User: The target is a DUF2116 family Zn-ribbon domain-containing protein from Flammeovirga, possibly just one domain of it.

Target sequence: MIHKTCLACNTKIIKGRSDRKFCSESCRATYNYNLRKVKNNGITIHQEILKKNNKILKQLVPNGHGTIRKKLASELGYNFNYFTHFYKTNKGIYYFCYDFGFQPITKGSAEKMLVVQWQNYMERQQFDPWSRVVK

The starting design, a 71-residue minibinder: MSEEMRETLETILEIAAILKRKYPDNEKIQNNVDDAIALANFLLRFGPQEQPIRVLISTIREVIRLVRAAQ

Predicted starting complex, target first:
Amino acid sequence: MIHKTCLACNTKIIKGRSDRKFCSESCRATYNYNLRKVKNNGITIHQEILKKNNKILKQLVPNGHGTIRKKLASELGYNFNYFTHFYKTNKGIYYFCYDFGFQPITKGSAEKMLVVQWQNYMERQQFDPWSRVVK
Amino acid sequence: MSEEMRETLETILEIAAILKRKYPDNEKIQNNVDDAIALANFLLRFGPQEQPIRVLISTIREVIRLVRAAQ
């Protein structure tokens, strides 16, 4: 290891100190930009899915209370595999993407979503993931 | 949003209201008309967007098919 290569462009670094990592400030800036982008990729993907879900509910049910068909939400790109948190009631579970969520219901032959806005009293719910852990 | 598009969306809402009254017991018509109402109101509030417009057009085509089948 007599010399180093630039981390961004792989050009040999002949001049400068032996601990130099980049051949230019432009290469350093590009490398750091790409590193931050890769580091946040998983978080960003999930955030975008959750924000799209939230936007669909807010735009279709702006009053924070109403029913829409599952089919309509699906056609707009709602992803039912992703939610931030839930609220349990006697009648079922509300799945939230941030401040808007839905309870799955059926009316007649149609699968529907009872859309609600998050309310302060829902913060009182206590959930223990370990309640299902067996010895 | 153009005035022409706004008038079109408002006309769809008027037609939707008529269809809901005319076919009160037809579940498929009711569901698809409700979808069209939700989409039209969305577009009126937030402006035109490609995917909601595409879904609205598809929904209207389904309503037409269902109404023809009910006659």

Where is the site?

Advisor: The structures and outcomes discussed here are computed predictions, plausible but unconfirmed by measurement. On the target, L60, L72 and L76 form a hydrophobic patch. The site also includes helical Q59 and E75, loop residues P62 and S109, and many basic residues, among them K52, K55, R69, K107 and K112. The binder meets it with helices 2 and 3. Each step makes one or more swaps in the template, the best design so far, and is compared with it.

User: What happens with Q51Y in the binder?

Advisor: Q51, in helix 3, hydrogen-bonds to the backbone of target E75 and rests against L76. The variant underperforms in silico and is dropped. Tyrosine keeps the hydrogen bond, but both it and binder V55 lose contact with target L76. A rigid ring probably fits here less well than a flexible chain.

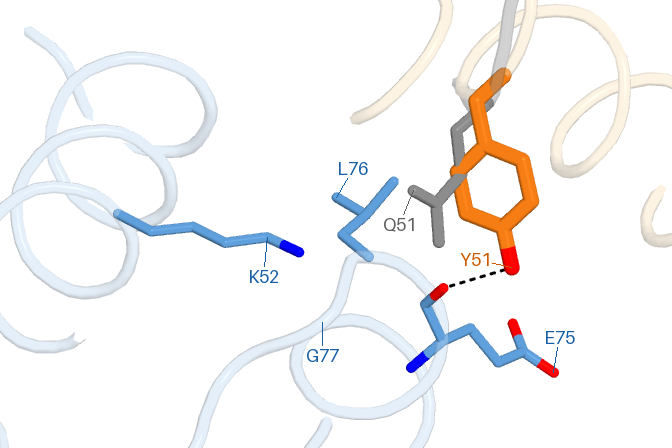
Q51Y, with the old side chain gray, the new one orange, and target K52, E75, L76 and G77 blue. In every panel, a dashed line is a polar contact in that particular model; the text follows the consensus of the predictions, so the two can differ.

User: What about E27K+A38K?

Advisor: Both sit in helix 2. E27 hydrogen-bonds to target S109, including its backbone, while A38 grazes target L60 and L72. The pair underperforms badly in silico, so the template stays. No reliable bound arrangement emerges. Lysine cannot accept hydrogen bonds as glutamate does, and added positive charge may suit this basic site poorly, but either swap could be responsible.

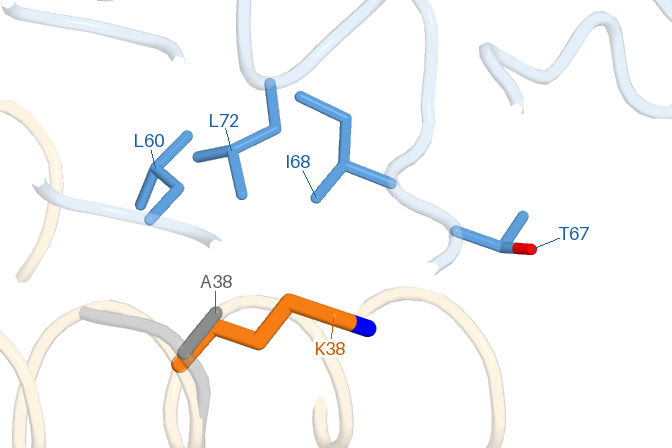
A38K beside target L60, T67, I68 and L72.

User: And N31D+L39A?

Advisor: In helix 2, N31 lies against target R69 and hydrogen-bonds to K112, while L39 meets target L72 and L76. In silico, this variant underperforms by a wide margin and is discarded. Its placement on the target is uncertain. Alanine plausibly leaves the leucine patch uncovered, though its effect cannot be separated from that of N31D.

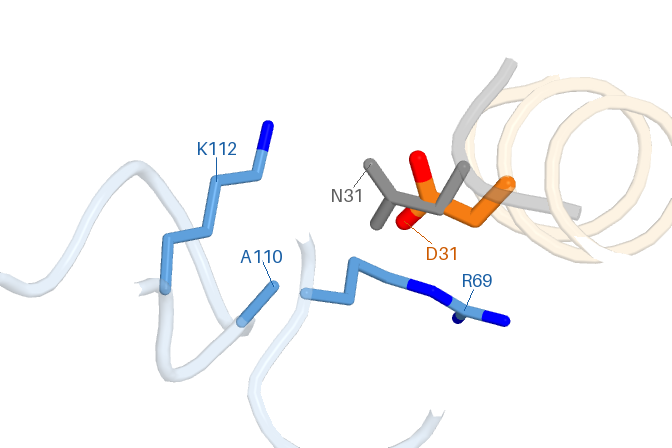
N31D with target R69, A110 and K112.

User: How does A16G fare?

Advisor: A16 is in helix 1, with no consistent target contact. The variant performs about the same in silico, and the template keeps alanine. Glycine does not engage the target either, and the helix seems to tolerate its flexibility.

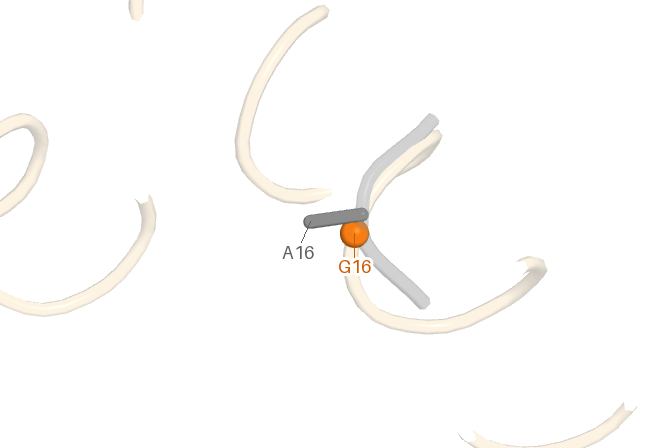
A16G, with no target residue near enough to draw.

User: What does E27D+R45S do?

Advisor: E27 holds target S109 through hydrogen bonds, and R45, at the other end of helix 2, leans on target P62. The result underperforms heavily in silico and is set aside. Neither new residue maintains a target contact. Both are shorter, so lost reach at one or both ends of the helix is a likely cause.

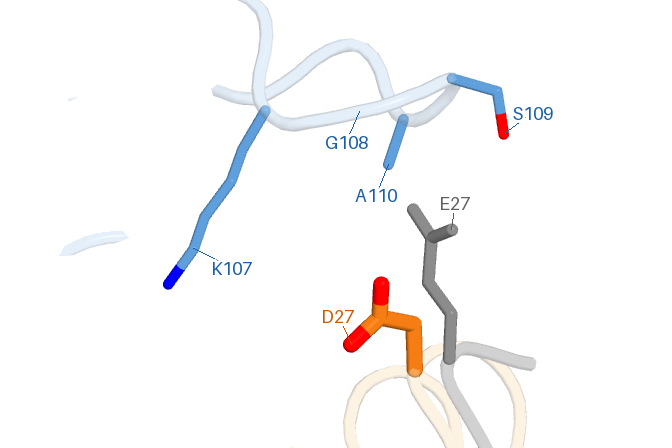
E27D near target K107, G108, S109 and A110.

User: And R45D+V55L?

Advisor: R45 touches target P62, and V55, in helix 3, sits against target E75 and L76. Together the swaps greatly underperform in silico, and neither is kept. The binder cannot be placed with confidence. Aspartate may be too short to reach the proline, or leucine may crowd the space that valine fills.

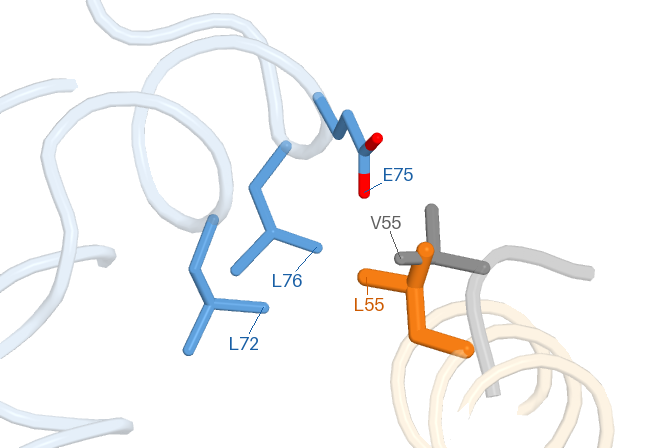
V55L beside target L72, E75 and L76.

User: What comes of A36V+Q51R?

Advisor: A36, in helix 2, has no regular target partner, while Q51 bonds to the backbone of target E75 and touches L76. This pair outperforms the template in silico and replaces it. V36 stays off the interface, and R51 preserves both of glutamine's contacts despite lying near the like charge of target K52. Arginine's long chain may suit this edge, or valine may improve the binder's own packing; the contacts do not settle it.

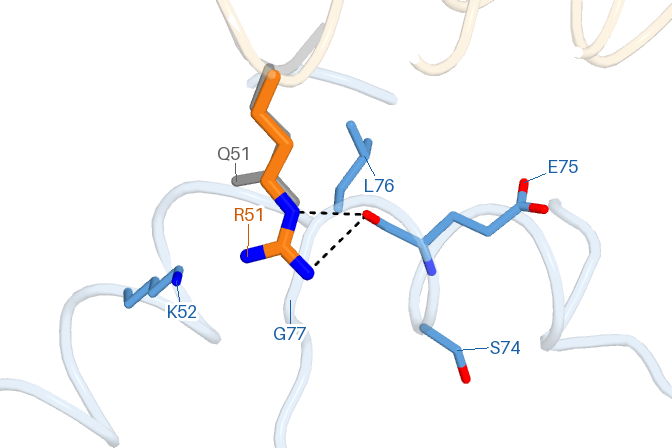
Q51R among target K52, S74, E75, L76 and G77.

User: How about N32L+R51N?

Advisor: N32, in helix 2, hydrogen-bonds to target R69, and R51 engages the target's E75 backbone and L76. The variant underperforms sharply in silico, so N32 and R51 remain. L32 and N51 only brush those partners, and both hydrogen bonds disappear. Leucine's side chain cannot hydrogen-bond, and asparagine is probably too short at 51. Either loss could matter.

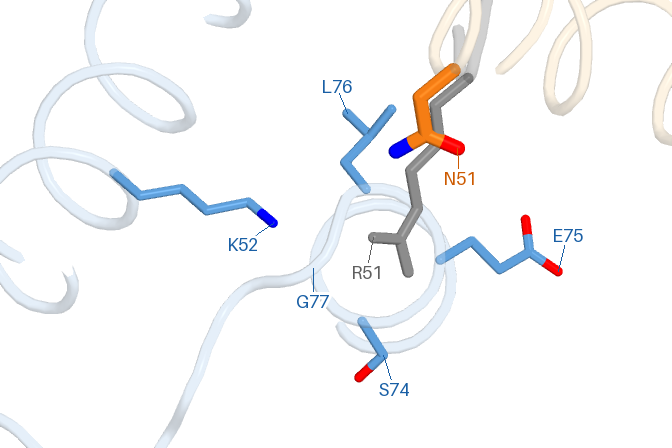
R51N with target K52, S74, E75, L76 and G77.

User: What does E50K change?

Advisor: E50, in helix 3, has no lasting contact with the target. The outcome in silico is roughly a tie, leaving the template as it is. Lysine finds no partner either, which may explain why reversing the charge matters so little.

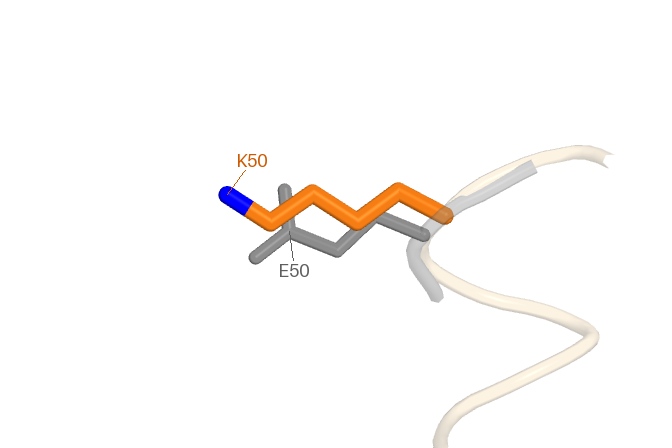
E50K, with no target residue within drawing range.

User: And K28D?

Advisor: K28 lies early in helix 2 and makes no consistent target contact. In silico the swap outperforms the template, and it is carried forward with A36V+Q51R. D28 also lacks a partner, so direct contacts do not explain the gain. One possibility is that negative charge on this stretch of helix complements the basic site from a distance.

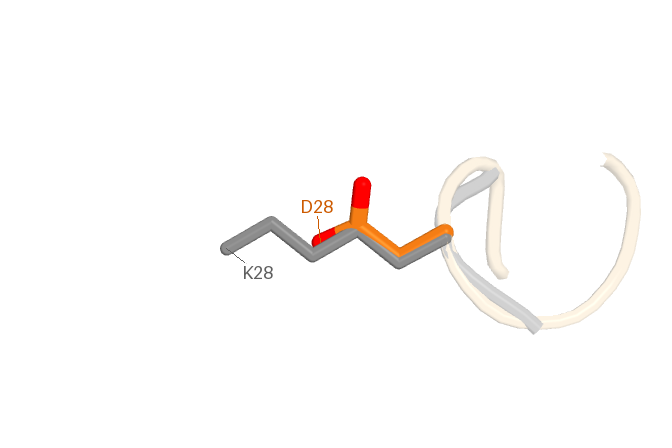
K28D, with no target residue close enough to show.

User: What happens with L39M?

Advisor: L39 nestles against target L72 and L76. Methionine underperforms in silico, so leucine stays. M39 reaches both target leucines, but binder P52 loses its contact with L76. Leucine's branched shape may seat the helices better on this patch than an unbranched hydrophobic chain does.

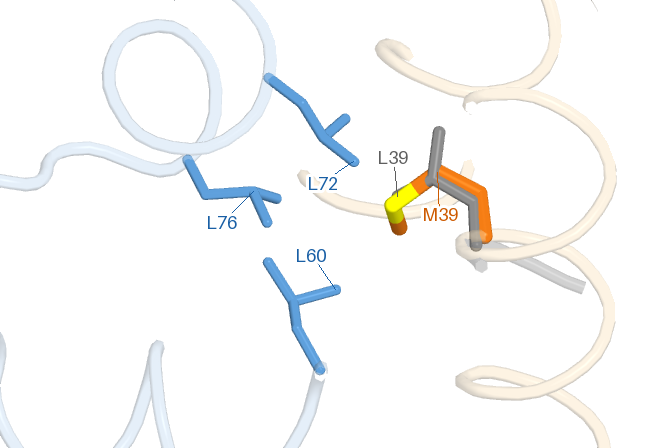
L39M facing target L60, L72 and L76.

User: How does D35E+F46W do?

Advisor: Both are in helix 2. D35 forms a salt bridge with target R69 and touches L72, while F46 lies on target Q59. The combination underperforms severely in silico and is not adopted. There is no dependable model of the complex. Both side chains grow, so either might disturb a close fit.

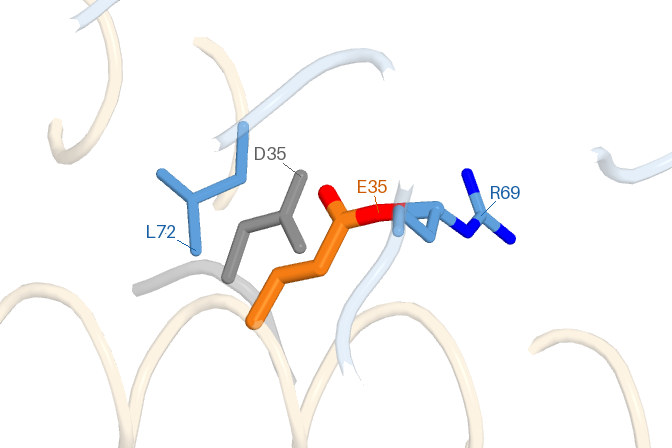
D35E next to target R69 and L72.

User: What about E50K again, now that the template carries K28D?

Advisor: E50 still has no regular target partner from its place in helix 3. Once more the variant is about level with the template in silico, and glutamate stays. K50 likewise remains off the interface, suggesting that this position tolerates either charge.

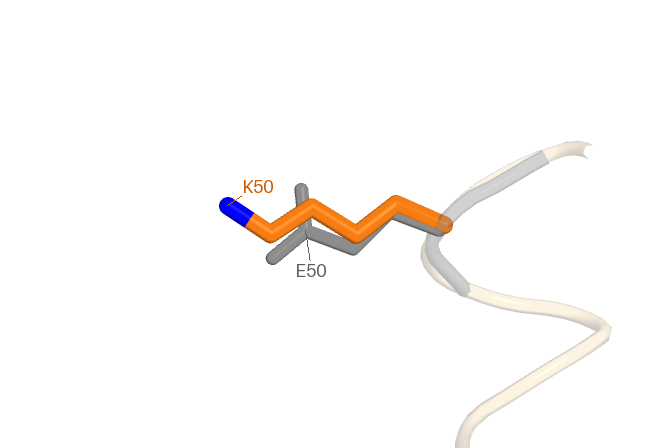
E50K, with no target residue near enough to appear.

User: And D35E alone?

Advisor: This step alters only the aspartate that pairs with target R69 and touches L72. It underperforms by a large margin in silico, and D35 is retained. As with D35E+F46W, no reliable placement emerges, so D35E is enough to cause a large loss, while the effect of F46W remains unknown. Since the charge is unchanged, the salt bridge or the packing around it probably depends on aspartate's shorter length.

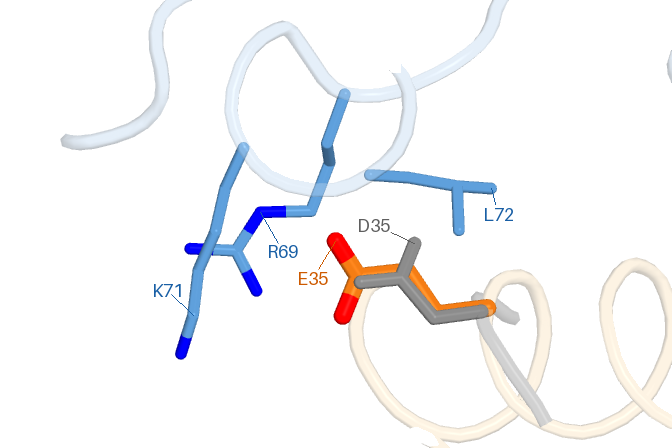
D35E with target R69, K71 and L72.

User: How does E27V fare?

Advisor: In the template, E27 rests against target G108 and hydrogen-bonds to S109, including its backbone. Valine underperforms drastically in silico and is dropped. V27 keeps no consistent target contact, and its short, nonpolar side chain cannot replace those bonds. Aspartate also loses contact here in E27D+R45S, so the target loop probably calls for both glutamate's reach and its hydrogen-bond acceptors.

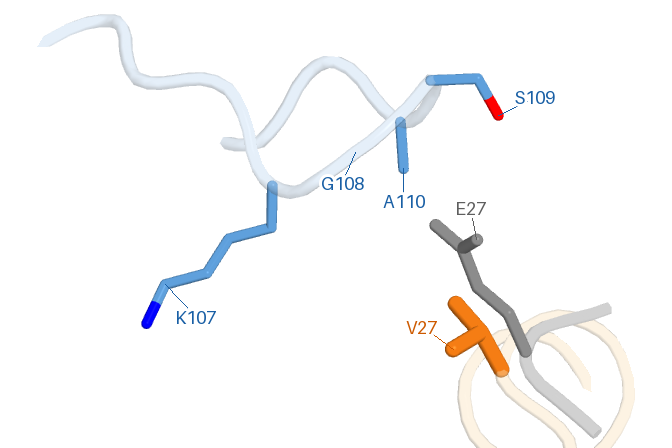
E27V near target K107, G108, S109 and A110.

User: What comes of A38D+L39S?

Advisor: These helix 2 neighbours face the hydrophobic patch, where A38 lightly touches target L60 and L72, and L39 sits against target L72 and L76. In silico the pair greatly underperforms, leaving the template unchanged. The bound arrangement becomes uncertain. A charge and a small polar group are probably poor partners for leucines, though the loss cannot be assigned to either swap alone.

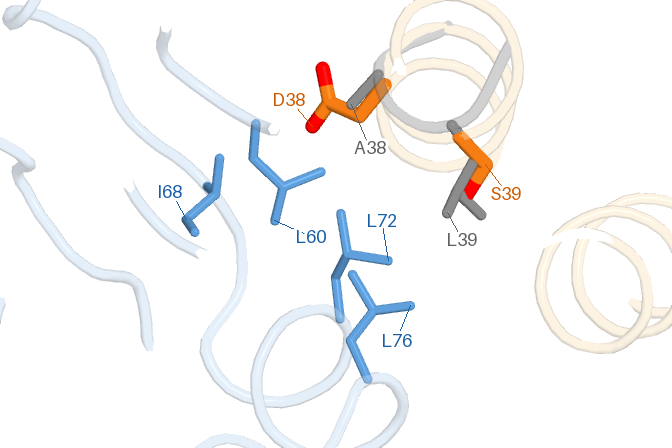
A38D+L39S, laid onto the template's pose, with target L60, I68, L72 and L76.

User: And F42M?

Advisor: F42, in helix 2, lies against target Q59; in the starting design it also touches L60. The variant outperforms the template by a wide margin in silico and takes its place. M42 keeps the contact with Q59, and binder Q49, in the loop between helices 2 and 3, gains a hydrogen bond to that same glutamine. Slimmer, more flexible methionine may leave room for the two glutamines to meet.

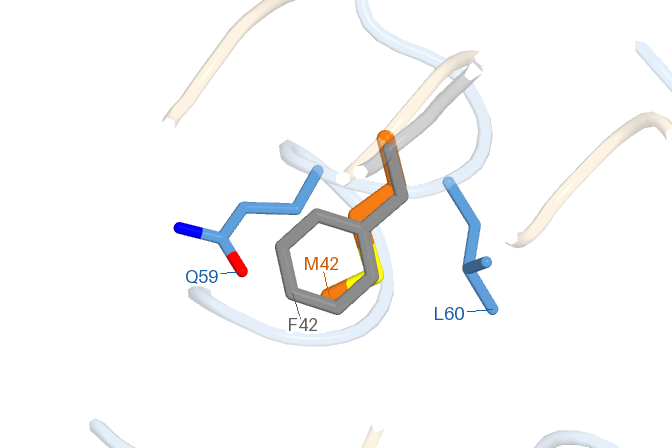
F42M beside target Q59 and L60.

User: What does P52R do?

Advisor: P52, early in helix 3, rests on target L76. Arginine underperforms in silico, so proline stays. Binder R52 hydrogen-bonds to target Q59 but sits near the positive charge of target K55. Binder M42 gains contacts with target L60 and L76, while Q49 loses its bond to Q59. Repulsion and the lost interactions probably outweigh the new ones.

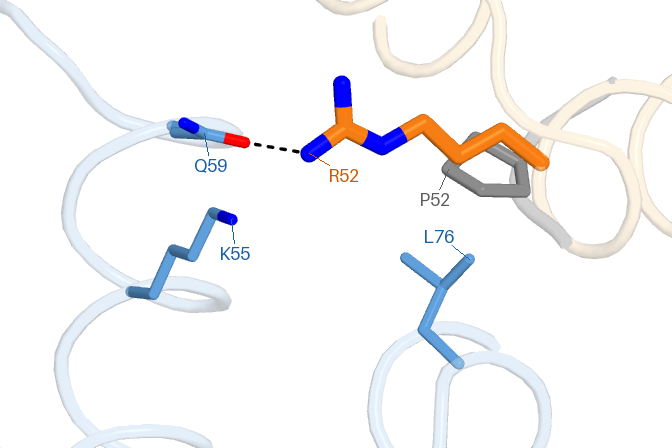
P52R with target K55, Q59 and L76.

User: Which design is best overall?

Advisor: It carries K28D+A36V+F42M+Q51R, far outperforms the starting design in silico, and has a confidently predicted interface.

Final sequence: MSEEMRETLETILEIAAILKRKYPDNEDIQNNVDDVIALANMLLRFGPQERPIRVLISTIREVIRLVRAAQ

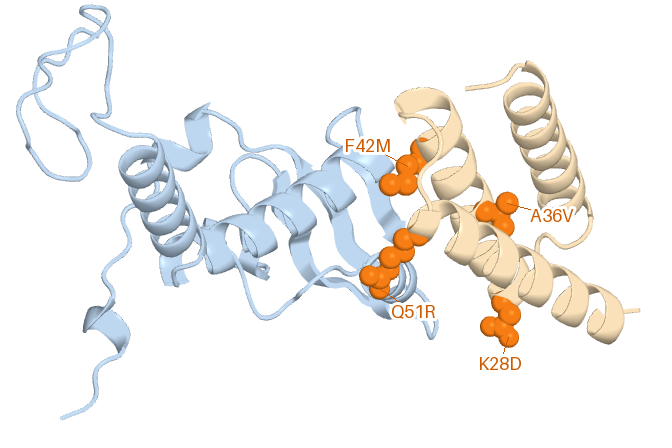
The whole final complex, with the target pale blue, the binder pale orange, and side chains that differ from the start as orange spheres.

User: What does this target want from a binder?

Advisor: The predictions favor an acidic, polar start to helix 2: E27 for target S109, N31 for target K112, and N32 and D35 for target R69. Length appears to matter as well as charge, with glutamate preferred at 27 and aspartate at 35. Aspartate also does better than lysine at 28, without direct contact.

Over the target's leucine patch, they favor leucine at binder position 39, alongside the compact, nonpolar A38, P52 and V55. Around target Q59, methionine beats phenylalanine at 42, with binder F46 packing and Q49 hydrogen-bonding. At the edges, long, flexible side chains appear to suit position 45, against target P62, and position 51, against the target's E75 backbone and L76.

The predictions disfavor valine at 27, glutamate at 35, methionine at 39, tyrosine at 51 and arginine at 52. They also caution against charge at 38 and short side chains at 39, 45 or 51, though that evidence comes only from paired swaps.